How can a small protein grip a surface built mostly from loops? This site on the G/U mismatch-specific uracil-DNA glycosylase from Actinomycetes, a DNA repair enzyme, mixes exposed backbone, arginines and scattered nonpolar side chains. Any polar group that a binder covers loses its water and needs a new partner.

Target sequence: MQGVSEDKFVSNRRPSPLGGRKPTKDDLAAFATDDPNAIDDILPADSSGLKMLIVGINPGLWTAAVNAPFARPGNRFWPSLHQAGLTDHQVDASCGLDPADEQQLLSRGIGLTNLIGRATVRADELSRQELREGAAHLIDRLAAIRPSAVAIAGITAFRTGYRLPKAQLGRQDTSLIEGWPADVALHVVPQPSGLNAHYQIPDLARIWREVWDSIDD

Starting 88-residue minibinder: MTVRELKRRARELLRLLDKDEYKMQDIQEFVRHVNRAIERRLRRGAPGAEEFSEEFDEIRYVHANSDDLAEFLEEMLKLLEKMERADQ

Modelled complex:
């Protein structure tokens, strides 16, 4: 029982739009909208104690349909986070995010957001300007969130959003990014898509562990 | 796997997807095999190999969050057709 901050954890996240039901193909079309907040972030009510902020690019339609990050079956995010030891079980987000899983992430100091909140079918629906605006908006939010480290999951969108076309995976030199807070580390990690040919679950788990372990340095 | 075999596999996966009988593991394994076919061409210095590699990476990036695996597999087929023509 001890370890909870209050009598009972209360999530500020909206319930799954489908009420906990698994999306069908016919459900998904309704979630291709211009809503800039297609899913809710996983962020603490205050920013104290947040160690790692994981930043996706934008939600896909499945993710929007259930209001849970990385929700599509076959995405390697949740299995790799578990294999890295950052969750006590493999989270199943495919029908929504259980408040207990949200609570565990937050109690460990893990938050999740996206550069862009609009859900799309394809990544190329995001213009270069939209990526740049999302990148700038994240910087503005870091003053309030104040994580120890940010991990952006996708090198292609990172390069475009921050105008760093030669950036590589791994730890970034934040002095190259105007306005980036000097006390917030920045890492770019592989996109955890099930279609990634180069980074399987064990590779991603090693990378999550490396980022996590670096925070105490 | 040869390019011809990879094309046959992609068409099989499209059929399975249409019936909702596919396994994501099979799509992921297909992607790894395409990657290996491209890597072999890069090592040989085969004509077009760098362009195939770039197109392969772009297709995967565009569809990374997509639930439209049919479109993904169709684009992969078009890439494989280009690779097959370059081999001739």

All structures and binding effects here come from computation, not experiment. Each trial makes substitutions in the parent sequence, the best design so far.

Trial 1 makes F56Q and S66W. Binder F56, in helix 3, rests on target A197. S66, in the loop after that helix, touches target V121 and hydrogen-bonds through its backbone to target R72. Is the variant predicted to attach better?

Result: No, far less well, and no reliable bound arrangement emerges. Tryptophan may crowd the loop, or glutamine may replace a nonpolar contact poorly; the trial cannot separate these.

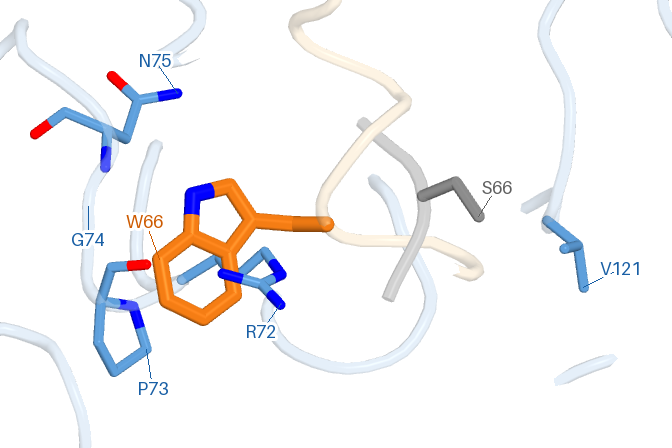
S66W laid onto the parent's pose near target R72, G74 and V121, with the old side chain gray, the new one orange and target residues blue. Each close-up shows one of several predicted models, with close polar atoms joined by dashes; the text goes by what most predictions agree on, which may be fewer bonds.

Trial 2 makes R41M and V62I. Binder R41, in helix 2, has no lasting target contact. V62, in helix 3, lies against target R122 and D124, backbone bonded to the backbone of target A123. Is the pair harmful or helpful?

Result: Helpful, by prediction, and both substitutions are carried forward. The contacts stay the same. Isoleucine's extra carbon may fill the space more snugly, though M41 could contribute indirectly.

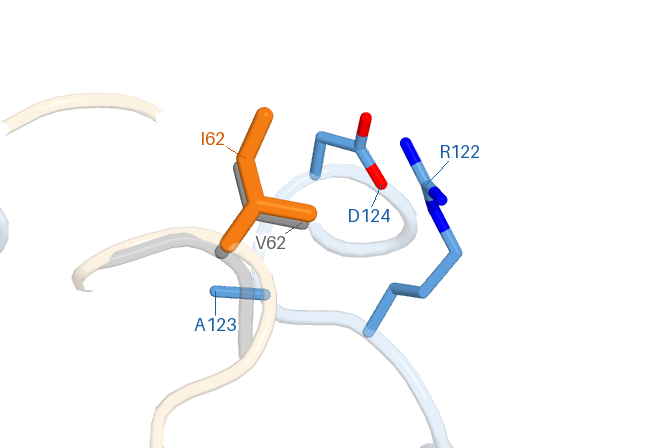
V62I beside target R122, A123 and D124.

Trial 3 makes R32I and Y61H. Binder R32, in helix 2, sits near the like charge of target R76, while Y61, in helix 3, leans on target A123 and T156. Does the variant retain, exceed or fall short of the parent's predicted binding?

Result: It retains it, and the parent stays. H61 keeps tyrosine's partners, and I32 only grazes target Q200. Removing the repulsion brings no evident gain, unless the smaller ring offsets it.

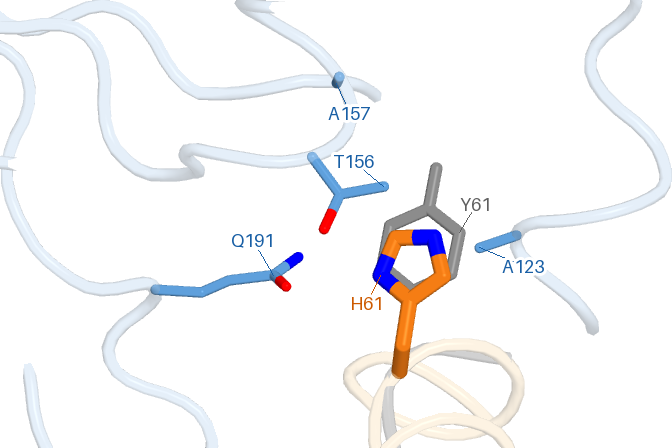
Y61H beside target A123 and T156.

Trial 4 makes Q28D and N65G. Binder Q28, in helix 2, hydrogen-bonds to the backbone of target G74 and touches target G194. Loop residue N65 bonds to the backbone of target N58. Do the substitutions harm or help the modelled complex?

Result: They harm it greatly. D28 gains a salt bridge with target R76, but both backbone bonds disappear, and G65 scarcely reaches the target. The ion pair probably cannot repay those losses, and glycine may also loosen the loop.

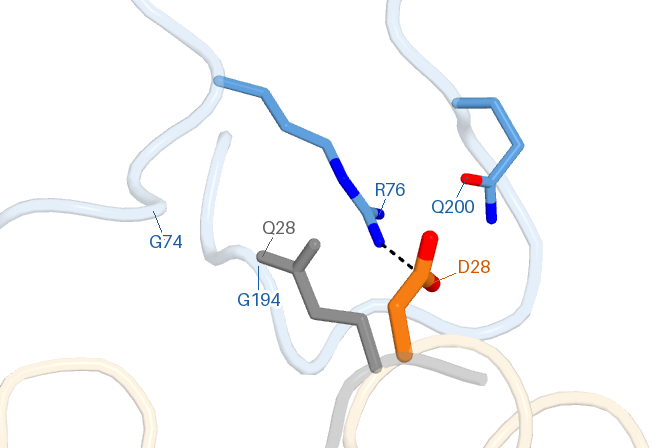
Q28D among target G74, R76 and G194.

Trial 5 makes V31T and I62V. Binder V31, in helix 2, contacts target L195 and A197, and I62 lies against target R122 and D124. Is predicted binding left intact?

Result: No, it is impaired. V62 keeps the same partners, while T31 only brushes its own. A hydroxyl probably suits this nonpolar patch poorly. The outcome also fits a preference for isoleucine at 62, without isolating it.

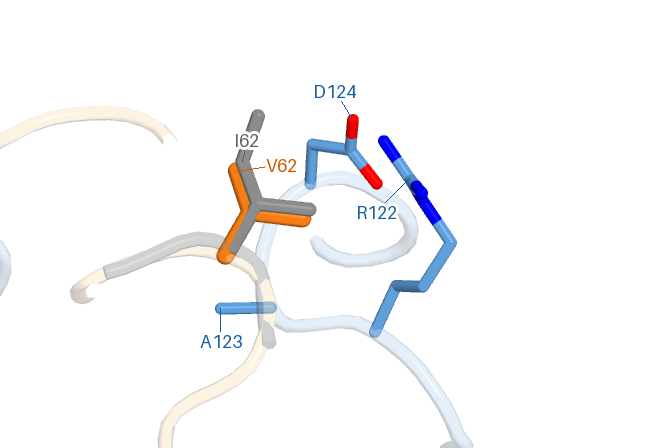
I62V beside target R122, A123 and D124.

Trial 6 makes the loop substitutions E21K and S66D. Binder E21 has no stable target contact, and S66 offers its backbone to target R72. Should the binder now attach better?

Result: Yes, it is predicted to, and both enter the parent sequence. D66 keeps the backbone bond and settles against target R72 and L195, while binder N65 gains a bond to the backbone of target T120. K21 remains out of contact, so a better seated loop is the likelier explanation.

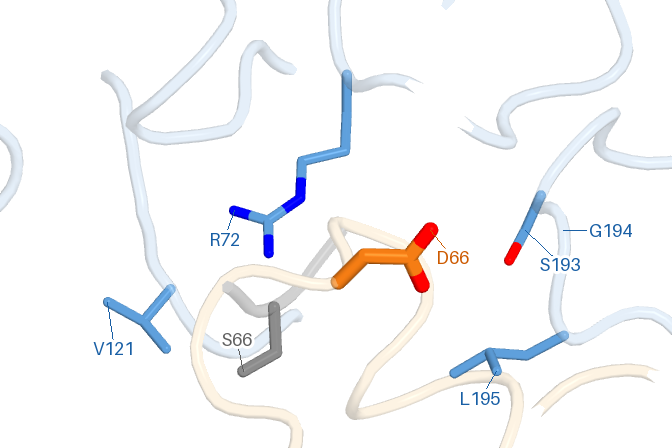
S66D near target R72 and L195.

Trial 7 makes Q28N and D67T. Binder Q28 bonds to the backbones of target G74 and G194. Loop residue D67 bonds to those of target L61 and W62 and forms a salt bridge with target R72. Is the change harmful or helpful?

Result: Very harmful, the prediction says. N28 bonds to target R76 instead, apparently too short, like aspartate, to reach the glycines. T67 keeps the bond to target L61 but loses the other and the salt bridge. Either site could account for the drop.

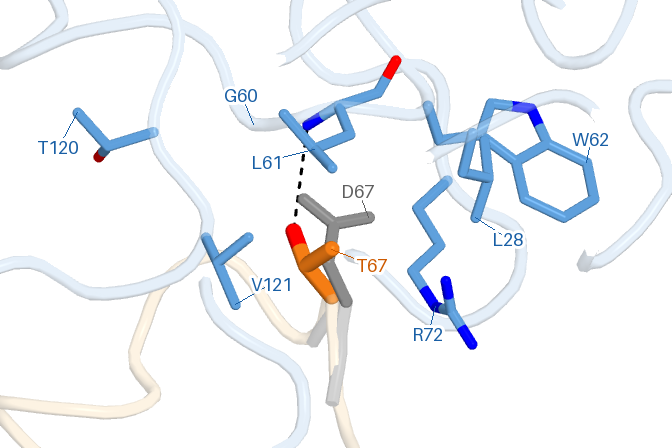
D67T near target L61, W62 and R72.

Trial 8 makes N65D and E75R. Binder N65 touches target G60 and bonds to the backbone of target T120. E75, in helix 4, forms a salt bridge with target R122. Does predicted binding hold, rise or fall?

Result: It falls a long way. D65 loses its bond, R75 finds no partner, and binder D67 slips off target L61. Aspartate cannot donate a hydrogen bond as asparagine does, and it adds a third consecutive negative charge ahead of binder D68. R75 may also repel target R122.

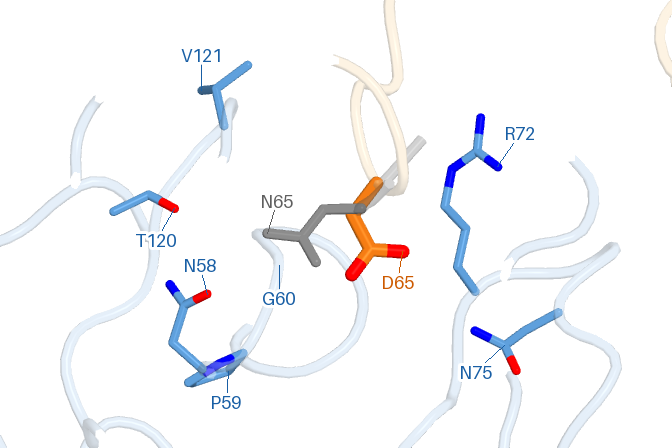
N65D near target G60 and T120.

Trial 9 makes I62W and L69F. Binder I62 contacts target R122 and D124, and L69, in helix 4, touches target L195. Are these rings harmful or helpful to the computed complex?

Result: Severely harmful. F69 adds contact with target R72, but W62 leaves target R122, and the binder loop loses its bonds to target S193 and T120. The added bulk seems to displace the loop.

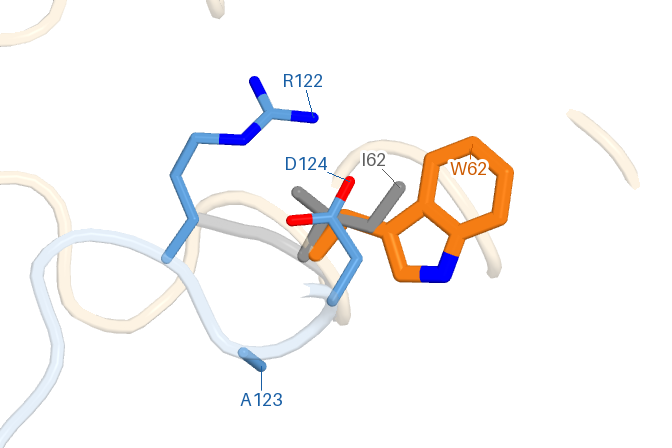
I62W beside target R122, A123 and D124.

Trial 10 makes R32Q, D66Y and D67W. Binder R32 lies near target R76, D66 rests on target R72 and L195, and D67 bonds to target L61, W62 and R72. Does modelled binding survive intact?

Result: No, it is badly impaired. Q32 makes only glancing contacts, and Y66 adds bonds to the backbones of target P73 and N75. W67 lies against target L28, L61 and V121 but makes none of aspartate's polar links, a plausible cause of the decline.

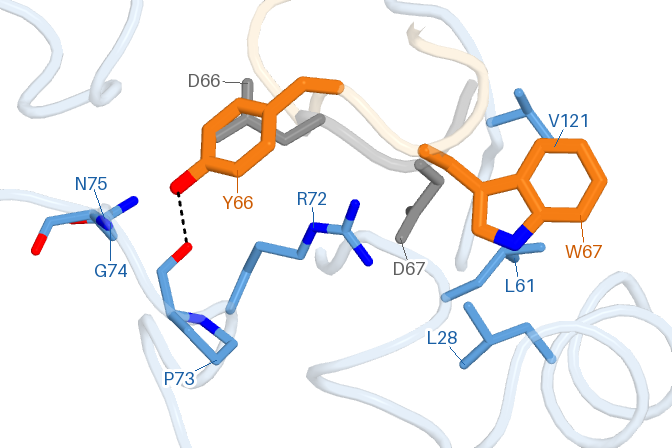
D66Y and D67W among target L61, R72, P73, N75 and V121.

Trial 11 makes A64Q and D66M in the same loop. Binder A64 bonds through its backbone to target S193, and D66 contacts target R72 and L195. Is better attachment expected?

Result: Yes, predicted attachment improves, and both are kept. The backbone bonds persist, Q64 reaches target Q191, and M66 spreads across target R72, G74, N75, G194 and L195. Flexible methionine probably molds to this surface. Binder D67 loses its salt bridge, suggesting that this link is dispensable.

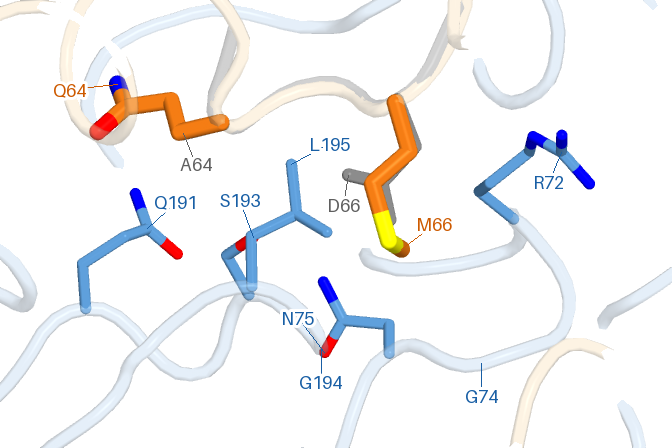
D66M and A64Q near target R72, G74, Q191, S193 and L195.

Trial 12 makes R60Q and N65L. Binder R60, in helix 3, touches target A197 and hydrogen-bonds to target H198, while N65 bonds to the backbone of target T120. Is this pair harmful or helpful?

Result: Very harmful, apparently, as the prediction finds no dependable binding arrangement. Leucine cannot hydrogen-bond through its side chain and may leave target backbone unsatisfied, although Q60 could share the blame.

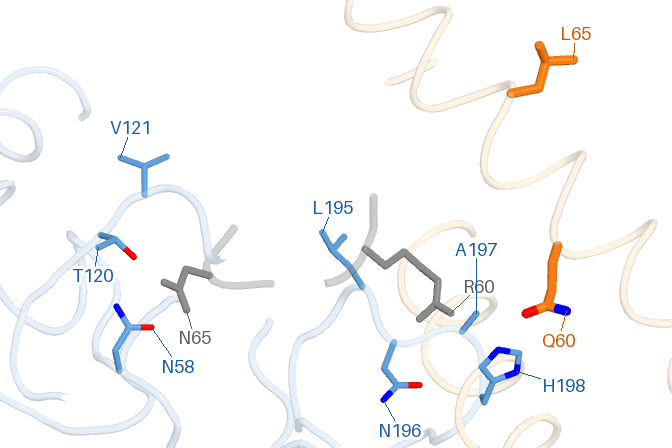
R60Q and N65L laid onto the parent's pose near target N58, T120, A197 and H198.

Trial 13 makes R32L, R60T and E75D. Binder R32 is close to target R76, R60 contacts target A197 and H198, and E75 pairs with target R122. Does the variant match, exceed or fall short of the parent's computed binding?

Result: It exceeds it and becomes the parent sequence. L32 settles on target A197, and binder D57 takes over the bond to target H198. T60 and D75 hardly touch the target. Shedding positive charge and adding a nonpolar contact may both help, though removing R32 brought no gain in trial 3.

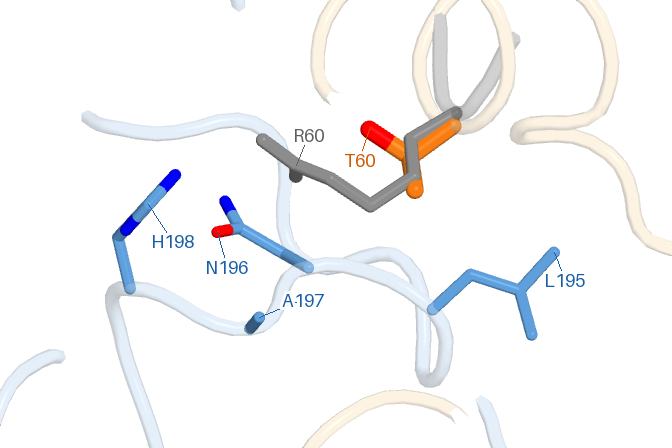
R60T near target L195, A197 and H198.

Trial 14 makes V31W and D67L. Binder V31 touches target L195, and D67 bonds to the backbones of target L61 and W62. Is the predicted complex harmed or helped?

Result: Harmed. W31 gains a bond to the backbone of target L195, while L67 only presses against target L28, L61 and V121. As with tryptophan at 67, nonpolar contact seems a poor substitute for hydrogen bonds.

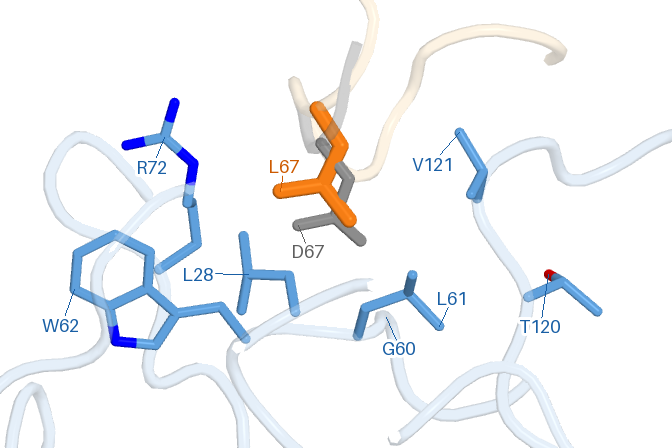
D67L among target L28, L61, W62 and V121.

Trial 15 makes I62Y, N65Q and L69W. Binder I62 contacts target R122 and D124, N65 bonds to target T120, and L69 grazes target R72. Do they leave expected binding intact?

Result: No, they weaken it. Y62 loses target R122, as tryptophan did. Q65 bonds to target N58 and G60 instead, W69 reaches target L195, and binder D67 loses its bond to target W62. Larger side chains again appear to shift the loop.

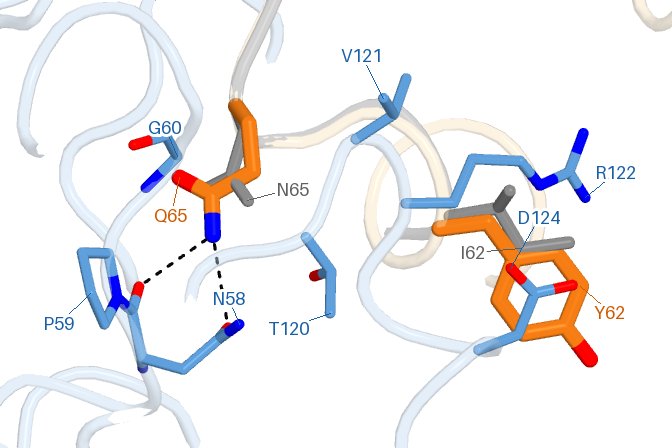
N65Q and I62Y near target N58, G60, R122 and D124.

Trial 16 makes D68F and E71A. Binder loop residue D68 brushes target V121, and E71, in helix 4, forms a salt bridge with target R122. Does the modelled binder attach better?

Result: No, about as before, so the parent stays. F68 rests on target V121, and A71 loses contact. Either the salt bridge matters little or the new packing compensates.

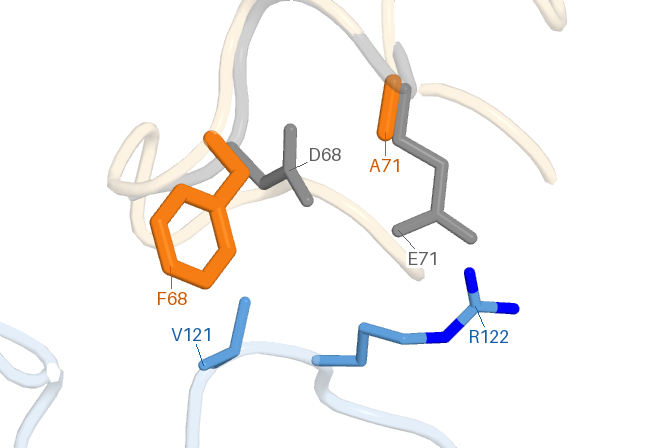
D68F and E71A beside target V121 and R122.

Trial 17 makes L32F and N65S. Binder L32 sits on target A197, and N65 bonds to the backbone of target T120. Are they harmful or helpful?

Result: Neither, by prediction, and the parent stands. F32 barely meets target A197, while S65 bonds to the backbone of target V121. A small, neutral hydrogen-bond donor can apparently stand in for asparagine.

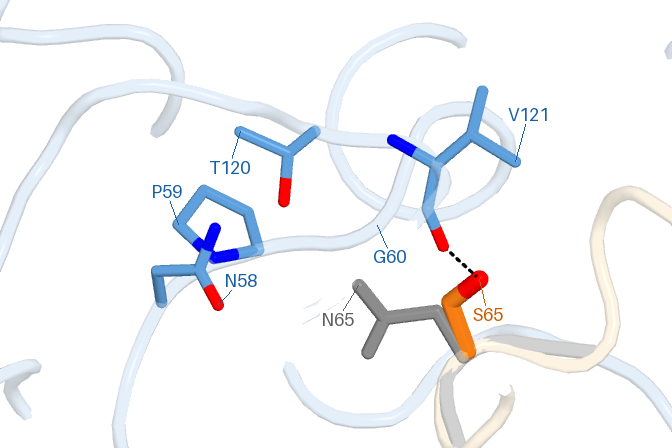
N65S near target G60, T120 and V121.

The best design is that of trial 13, predicted to bind far better than the start. It carries E21K, R32L, R41M, R60T, V62I, A64Q, S66M and E75D.

Final sequence: MTVRELKRRARELLRLLDKDKYKMQDIQEFVLHVNRAIERMLRRGAPGAEEFSEEFDEITYIHQNMDDLAEFLEDMLKLLEKMERADQ

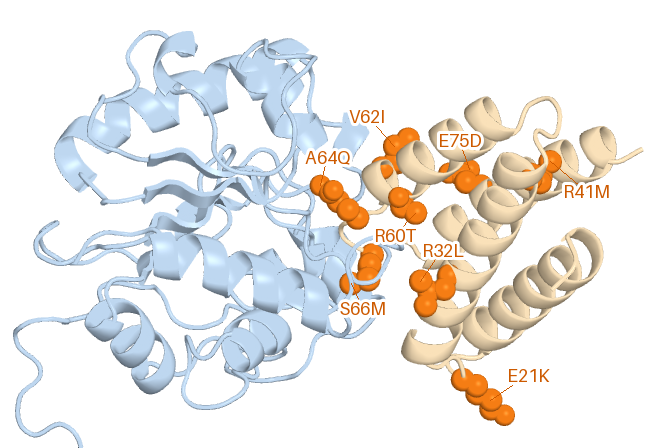
The final complex, target pale blue and binder pale orange, with side chains that differ from the start as orange spheres.

What does this target want? Since substitutions came in groups, each preference is an inference. The predictions favor a binder whose positions 62 to 67 fit closely against target backbone: isoleucine at 62 beside target R122, glutamine at 64 reaching target Q191, a small neutral donor at 65, flexible methionine at 66, and aspartate at 67 bonding to target L61 and W62. They also favor glutamine at binder 28, long enough to reach target G74 and G194, and nonpolar side chains at binder 31, 32 and 56 around target L195 and A197.

Salt bridges appear less important than this backbone recognition. The predictions argue against large rings at binder 62, shorter side chains at 28, glycine or negative charge at 65, and nonpolar replacements for the hydrogen-bonding side chains at 65 and 67.